The starting design was an 88-residue minibinder, three helices and a short C-terminal tail, modelled against 8-oxo-dGTP diphosphatase from Planctomycetota. Enzymes of this kind break down an oxidized DNA building block before it can be built into DNA. Every structure and ranking described here was computed, and none has been tested in the laboratory.

Target sequence: MDGETNSRSIRIALEKPSLMCFQSKKEMPAKPTSFGVVAIIRQGDLFLAIRRGESLRAGGMVCFPGGHVEAGEQDSTAVVRECHEELSIDVVPLNEVWKSVTAWGTALSWWTVEPLQPCYPVAHPIEVQEFFWLSLDDMIAHPDLLPGNQVFLEHVKSGGIQL

Starting design: PSEEARREAERRVLALIERFERISERTSEQFSRGDVPDETQDALFEVRREAKREYERLSRTGESDLARRGARQVYRDARGQEAMLNQV

This is the structural model for those sequences.
């Protein structure tokens, strides 16, 4: 195939709309199919966020720490475990402040947590590419923020979720 | 960079774009039916990783700005699809 044809084809592809937004399922599942937790960690008015490791699904996106709840595990236990695994920090779970369900049925429980002092996070070498301390406004504006995290932060900003 | 290097870069990236388009179409169909199997998610992951490698290579070598932009777009789109599937 000659070089002009390939150049034209690439230019055409760049003009197409992105397919990042899937059509929603017609109906939400009646029961969640899996469970996850999200850890809301603050120091002053800064939130602790991570960039997901590139070797993970959705690698390179920015989000709060968190992960799946294991079989037989309480949400509060899961949030503590995930903070330790991802960031080598020990936290005390404080309050469940929000619940959400993803488009394909993962129920998420969003927890404020208090880090034990001294709090010196160490990113897991595979799971966490880097971590940030970000203001609410900087996190909302981050171009790589996971969509569900943006929804949460908008509720916090509007006063719909009290931290 | 030579004309040959430019043509080679654009051939590789066009193949990557075409592969992503096929995977993306399949993902959209499976998502509308309520389940995207691990095989499709793995294919998205692999295309994202390859797109990042191409973007980084082409950013260093400058062989084709068009190819570089194509690779960047595949990376961003594949990552976005993974993000919609994996929100925890």
């Amino acid at each position: 195939m000659d070089g002009e044809t390939n150049s034209r084809s690439i230019r055409i592809a760049l003009e197409k709309p992105s397919l990042m937004c899937f059509q929603s399922k017609k109906e939400m599942p009646a029961k969640p199919t899996s469970f996850g937790v999200v850890a809301i960690i603050r120091q002053g008015d800064l939130f602790l966020a991570i960039r997901r490791g590139e070797s993970l699904r959705a690698g390179g996106m920015v989000c709060f720490p968190g992960g799946h709840v294991e079989a037989g595990e309480q949400d509060s236990t899961a949030v503590v475990r995930e903070c330790h695994e991802e960031l080598s920090i020990d936290v005390v779970p404080l309050n469940e402040v929000w619940k959400s369900v993803t488009a394909w049925g993962t129920a998420l429980s969003w927890w404020t947590v208090e880090p034990l002092q001294p709090c010196y996070p160490v990113a897991h070498p595979i799971e966490v590419q880097e971590f940030f301390w970000l203001s609410l406004d900087d996190m909302i504006a981050h171009p790589d923020l996971l969509p569900g995290n943006q929804v949460f932060l908008e509720h916090v900003k509007s006063g719909g979720i009290q931290l | 960079p030579s004309e040959e290097a430019r043509r080679e870069a654009e051939r590789r990236v066009l193949a990557l774009i075409e592969r992503f388009e096929r995977i993306s179409e399949r993902t959209s169909e499976q998502f509308s039916r309520g389940d995207v199997p691990d095989e499709t998610q793995d294919a998205l992951f692999e295309v994202r990783r390859e797109a990042k490698r191409e973007y980084e290579r082409l950013s260093r070598t400058g062989e084709s700005d068009l190819a570089r932009r194509g690779a960047r777009q595949v990376y961003r789109d594949a990552r976005g699809q993974e993000a919609m599937l994996n929100q925890v």

In the starting pose, the binder's helix 1 lay along the target's N-terminal helix, with L14 and I17 packed on the target's I10 and E21 paired with its K16. Further along that helix, F31 sat on the target's F22 and W104. Helix 2 carried charge: D38 and D42 faced the target's R57, while R48 and K52 faced its E54. Helix 3 crossed the middle, where R79 bridged to the target's D144, and the tail ended beside its R52 and G67. This was the first reference.

The first design combined R7->Q and R79->Y. In helix 1, R7 had packed on the target's G3. In helix 3, R79 had formed a salt bridge with D144, hydrogen-bonded to the backbone of G60 and packed on G60 and M61, despite lying close to the like-charged R51. The design scored far below the reference, which stayed in place. Neither new side chain was placed with confidence, so no new contacts can be read. Tyrosine has no positive charge to offer D144, a likely part of the loss, though the two mutations were not separated.

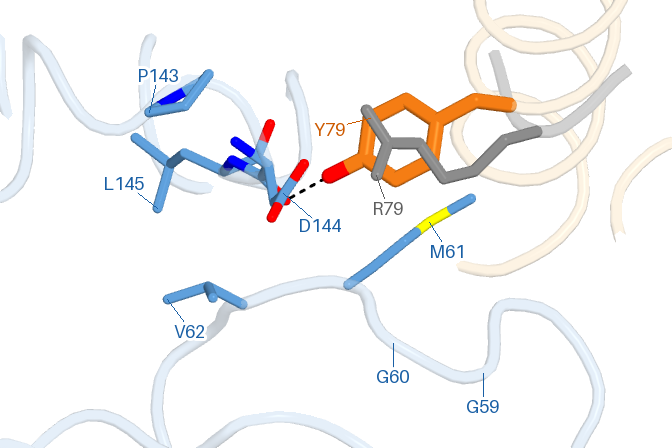
R79->Y near the target's G60, M61 and D144, with the old side chain in gray, the new one in orange and the target's residues in blue. Throughout, dashed lines are the polar contacts of just the one model drawn; the discussion ignores those that don't recur across predictions.

Next came S24->A in helix 1 and G80->A in helix 3. The binder's S24 had only grazed the target's L19, and G80 had only grazed M20. Predicted affinity held level, and the reference was kept. A24 now packed on M20, A80 found no steady partner, and the binder's D77 lost its hydrogen bond to the target's S18. A small nonpolar gain may have offset that polar loss.

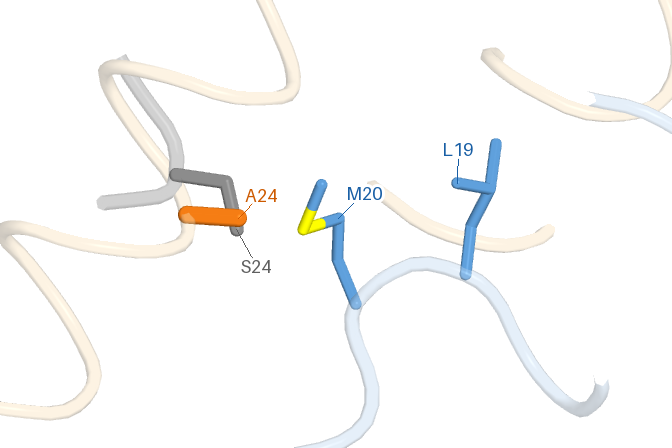
S24->A beside the target's L19 and M20.

The third design paired Y75->H with Q81->F, both in helix 3. Y75 had hydrogen-bonded to the target's E54. Q81 had used its side chain to hydrogen-bond to the backbone of L19, while also packing on F22. By the model, this design was less likely to bind than the reference, which was retained. Neither new residue had a trustworthy position, so the contacts do not explain the drop. Phenylalanine cannot make the side-chain hydrogen bond that Q81 made, which may have contributed.

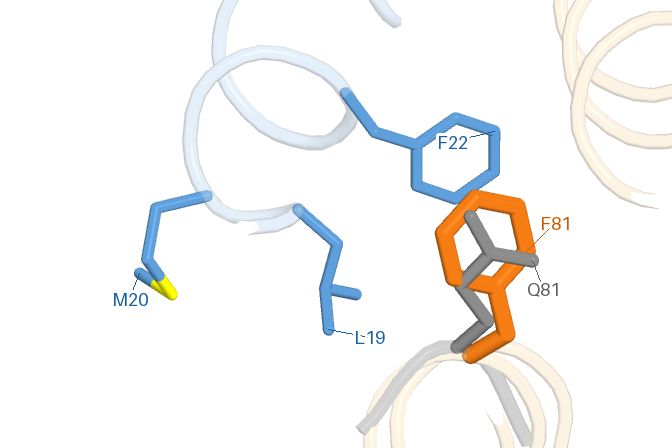
Q81->F near the target's L19, M20 and F22.

I17->L in helix 1 and L66->F in helix 3 were then tried together. I17 had packed on the target's I10 and A13, and L66 on S7, I10 and R11. The pair was predicted to diminish binding, so the reference did not change. L17 kept only A13 and F66 only R11, while the binder's L14 lost N6 and R69 lost the target's L14. All four side chains involved are nonpolar, so the likelier problem is shape: both replacements gave up I10.

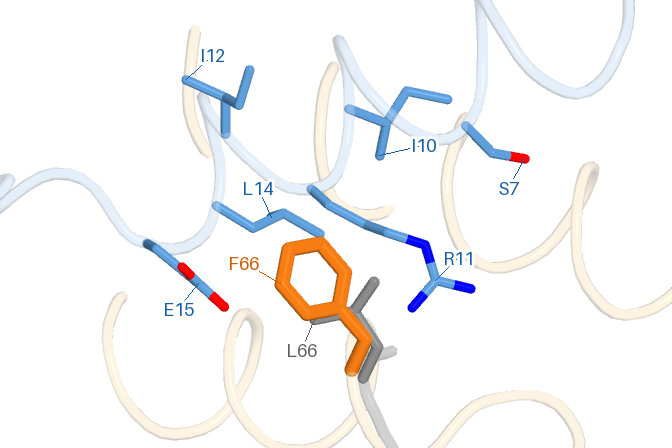
L66->F against the target's S7, I10 and R11.

A single mutation followed, G80->Q, at the helix 3 position that had only brushed the target's M20. The ranking was essentially unchanged, and the reference carried on. Q80 did pack on M20, as a longer side chain can. The extra contact brought no predicted benefit, perhaps because a polar group gains little against methionine.

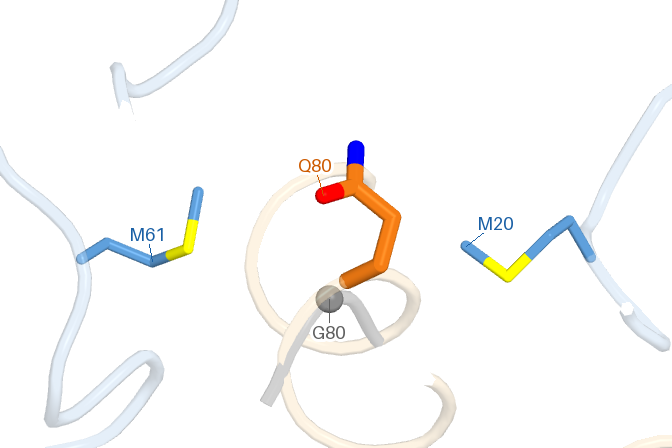
G80->Q next to the target's M20 and M61.

M84->F changed a helix 3 residue that had packed on the target's F22 and P147. Predicted affinity neither rose nor fell appreciably, so the reference stood. F84 kept F22 but let go of P147, while the binder's S28 picked up a contact with F22. One nonpolar side chain had replaced another, and the losses and gains probably balanced.

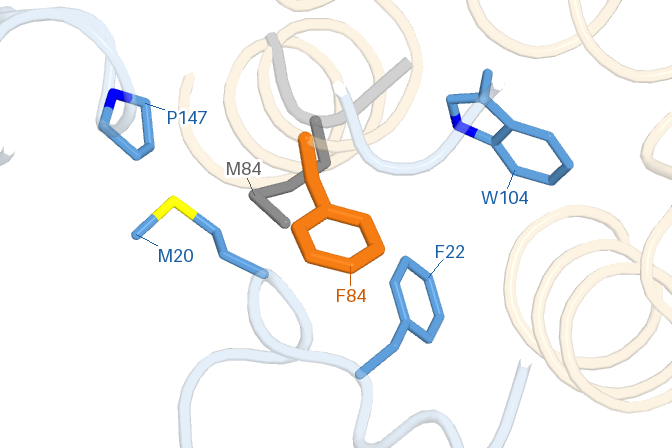
M84->F among the target's M20, F22, W104 and P147.

In helix 2, K52->N replaced a lysine that had packed on the target's E54 and formed a salt bridge with it. The design ranked on a par with the reference, which was not replaced. N52, shorter and uncharged, hardly met E54. Elsewhere, the binder's R6 formed a salt bridge with the target's E4, although the binder's E3 also came near that like-charged residue. The new salt bridge may have made up for the lost one, and R48 still offered E54 a positive partner.

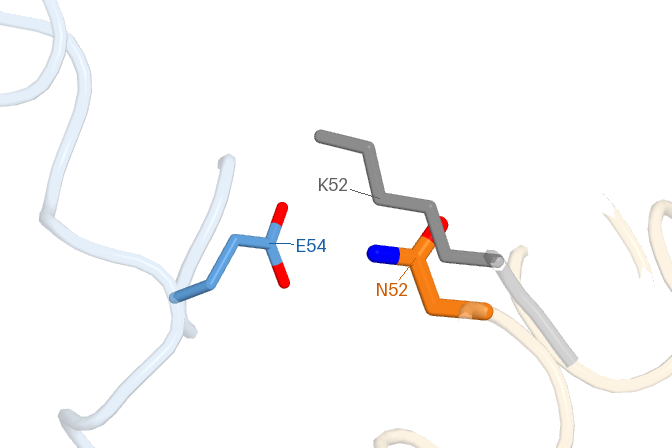
K52->N facing the target's E54.

R49->I in helix 2 and Q81->M in helix 3 came as a pair. R49 had packed on the target's E54. Q81 still had its hydrogen bond to the backbone of L19 and its packing on F22. The design scored above the reference and became the new one, carrying both I49 and M81. I49 made little contact with E54, and M81 gave up the hydrogen bond but kept F22. A flexible, nonpolar side chain plausibly suits that aromatic ring, but the pair leaves the credit undivided.

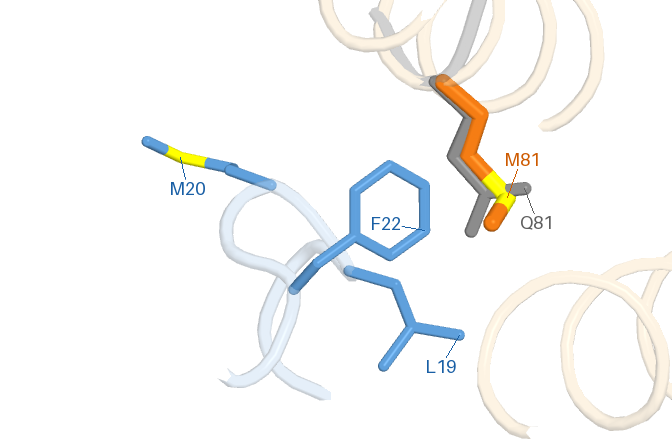
Q81->M near the target's L19, M20 and F22.

With that reference, L14->V trimmed a helix 1 side chain that had packed on the target's N6, S9 and I10. No real shift in predicted affinity resulted, and the reference remained. V14 held all three contacts and the binder's V13 gained I10, while D77 lost its hydrogen bond to S18. Valine is smaller but still nonpolar, which probably explains why the swap was tolerated.

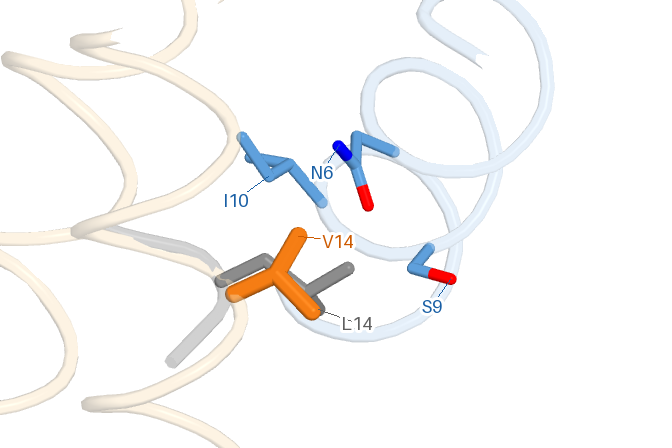
L14->V over the target's N6, S9 and I10.

Two neighbors in helix 2 changed next: D42->W and F45->D. D42 had made a salt bridge with the target's R57, and F45 had packed on S55. The outcome was a large predicted loss of affinity, and the reference was kept. Neither new side chain could be placed reliably. Tryptophan cannot replace the negative charge opposite R57, and aspartate lacks the nonpolar bulk of F45. Either could have done the harm.

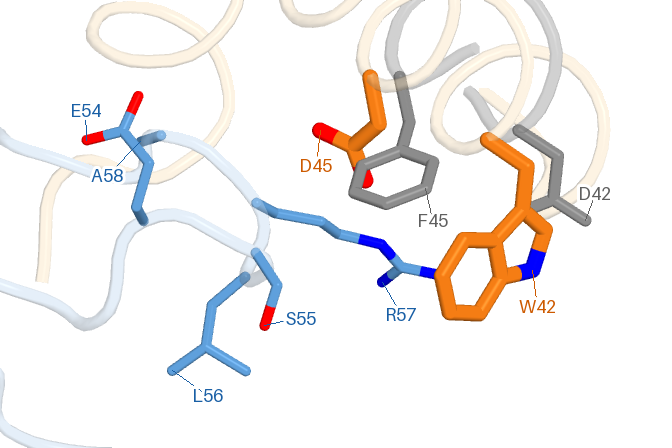
D42->W and F45->D near the target's E54, S55, L56, R57 and A58.

M84->I in helix 3 was combined with Q87->S in the tail. M84 had packed on the target's F22 and P147, and Q87 on T102. This design fell below the reference, which stayed as it was. I84 kept F22 without P147, and S87 made only faint contact with T102, L108, L146 and G148. Since F84 had also lost P147 at no predicted cost, the short reach of serine is a reasonable suspect, though not an isolated one.

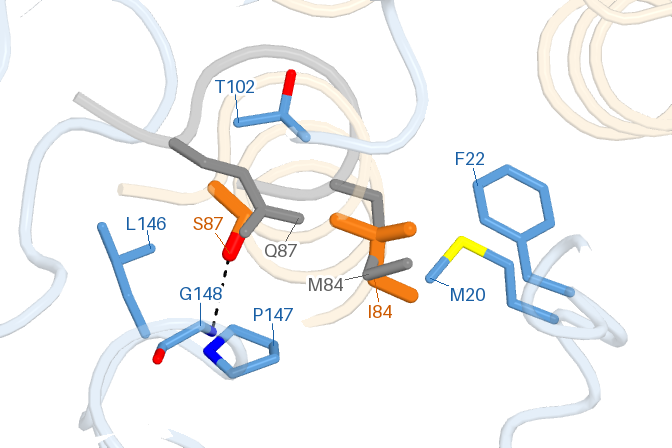
M84->I and Q87->S around the target's F22, T102, P147 and G148.

V36->I, in the loop between helices 1 and 2, joined N86->W in the tail. V36 had packed on the target's W104 and N86 on R57. The model saw no meaningful difference from the reference, so neither mutation was carried forward. I36 kept W104, and W86 spread over R52, R57, A58 and H68. The binder's F31, Y75 and V88 also gained contacts, but D38 lost its salt bridge with R57. That lost charge pair may have cancelled the added surface.

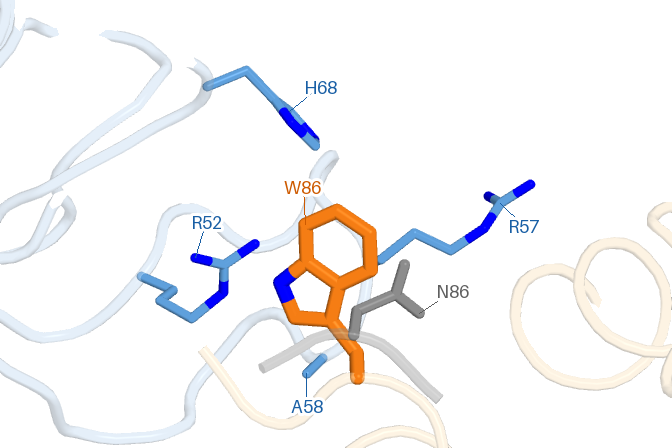
N86->W among the target's R52, R57, A58 and H68.

F31->S in helix 1 and L66->T in helix 3 both replaced large nonpolar residues. F31 had packed on the target's F22, A103 and W104, and L66 on S7, I10 and R11. Predicted affinity was about equal to the reference's, and the reference was left alone. S31 kept F22 and W104, and T66 kept S7 and I10. E10 and V13 gained packing, yet R6 and E10 lost their hydrogen bonds to S7. The contacts do not clearly explain why so much could be given up at no predicted cost.

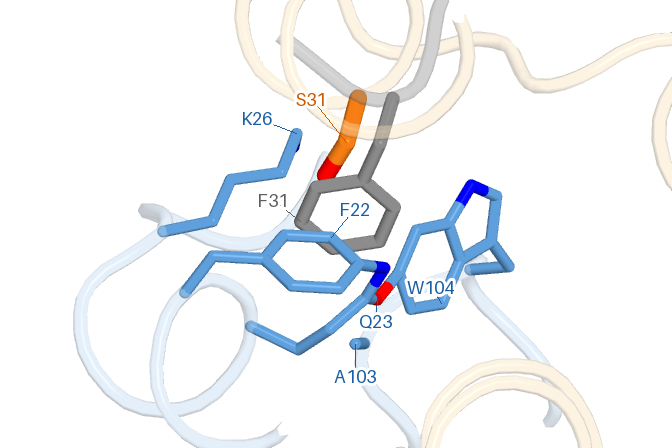
F31->S near the target's F22, A103 and W104.

Q87->E was made alone in the tail, where Q87 had packed on the target's T102. It was predicted to boost binding, and E87 entered the reference. The new side chain kept T102 and added a hydrogen bond to the backbone of G148, while the binder's Y75 also packed on E54. The added hydrogen bond is the likeliest reason.

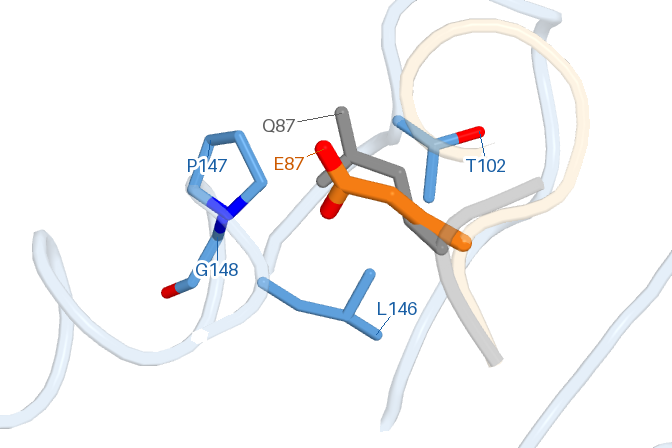
Q87->E beside the target's T102, L146 and G148.

The last design joined T27->V in helix 1 with N86->V in the tail. T27 had packed on the target's F22, and N86 on R57. Predicted affinity rose again, making this design the new reference. V27 barely met F22, but V86 packed on A58 and L146. L85 gained a backbone hydrogen bond to W104, and E87 exchanged G148 for a hydrogen bond to T106 and packing on W104. A compact nonpolar side chain probably suits A58 and L146, although T27->V came with it.

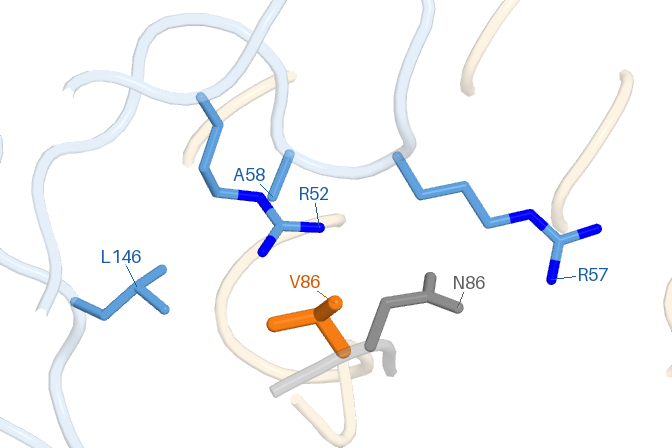
N86->V near the target's R52, R57, A58 and L146.

That last design was the best overall, predicted to bind far better than the starting design. It carried T27->V, R49->I, Q81->M, N86->V and Q87->E.

Final design: PSEEARREAERRVLALIERFERISERVSEQFSRGDVPDETQDALFEVRIEAKREYERLSRTGESDLARRGARQVYRDARGMEAMLVEV

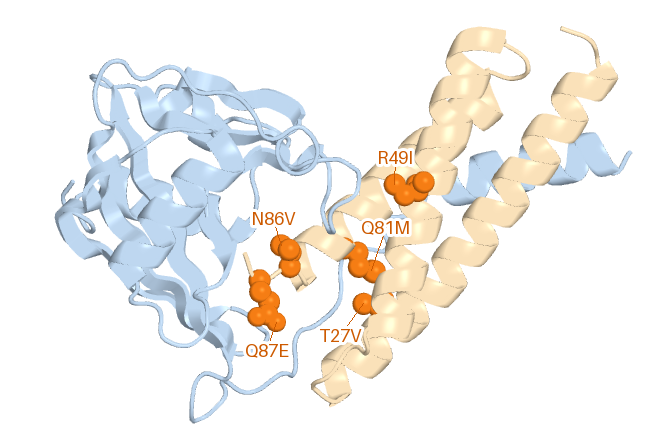
The whole final complex, target in pale blue and binder in pale orange, with the side chains that differ from the start shown as orange spheres.

For this target, the predictions favor a nonpolar strip along helix 1. Positions 14 and 17 serve the target's I10 and its neighbors, and valine was tolerated at 14. Position 66 supports the same patch, where threonine passed in one pair and phenylalanine was part of a weaker one. In helix 2, they favor keeping acids at 38 and 42 for R57, a basic residue at 48 for E54 and a nonpolar one at 45. The lysine at 52 looks dispensable.

In helix 3, arginine at 79 appears worth keeping for D144 and G60. Methionine at 81 suits F22, with its share of the gain unproven, and methionine at 84 can also reach P147. In the tail, glutamate at 87 has the clearest support, having been tested alone, and a small nonpolar residue at 86 looks promising. The predictions caution against removing charge opposite R57 or D144, putting an acid at 45, or shortening 87 to serine, though each of those warnings comes from paired mutations. They also suggest that more contact is not enough: glutamine at 80 and tryptophan at 86 both touched more of the target without a predicted gain.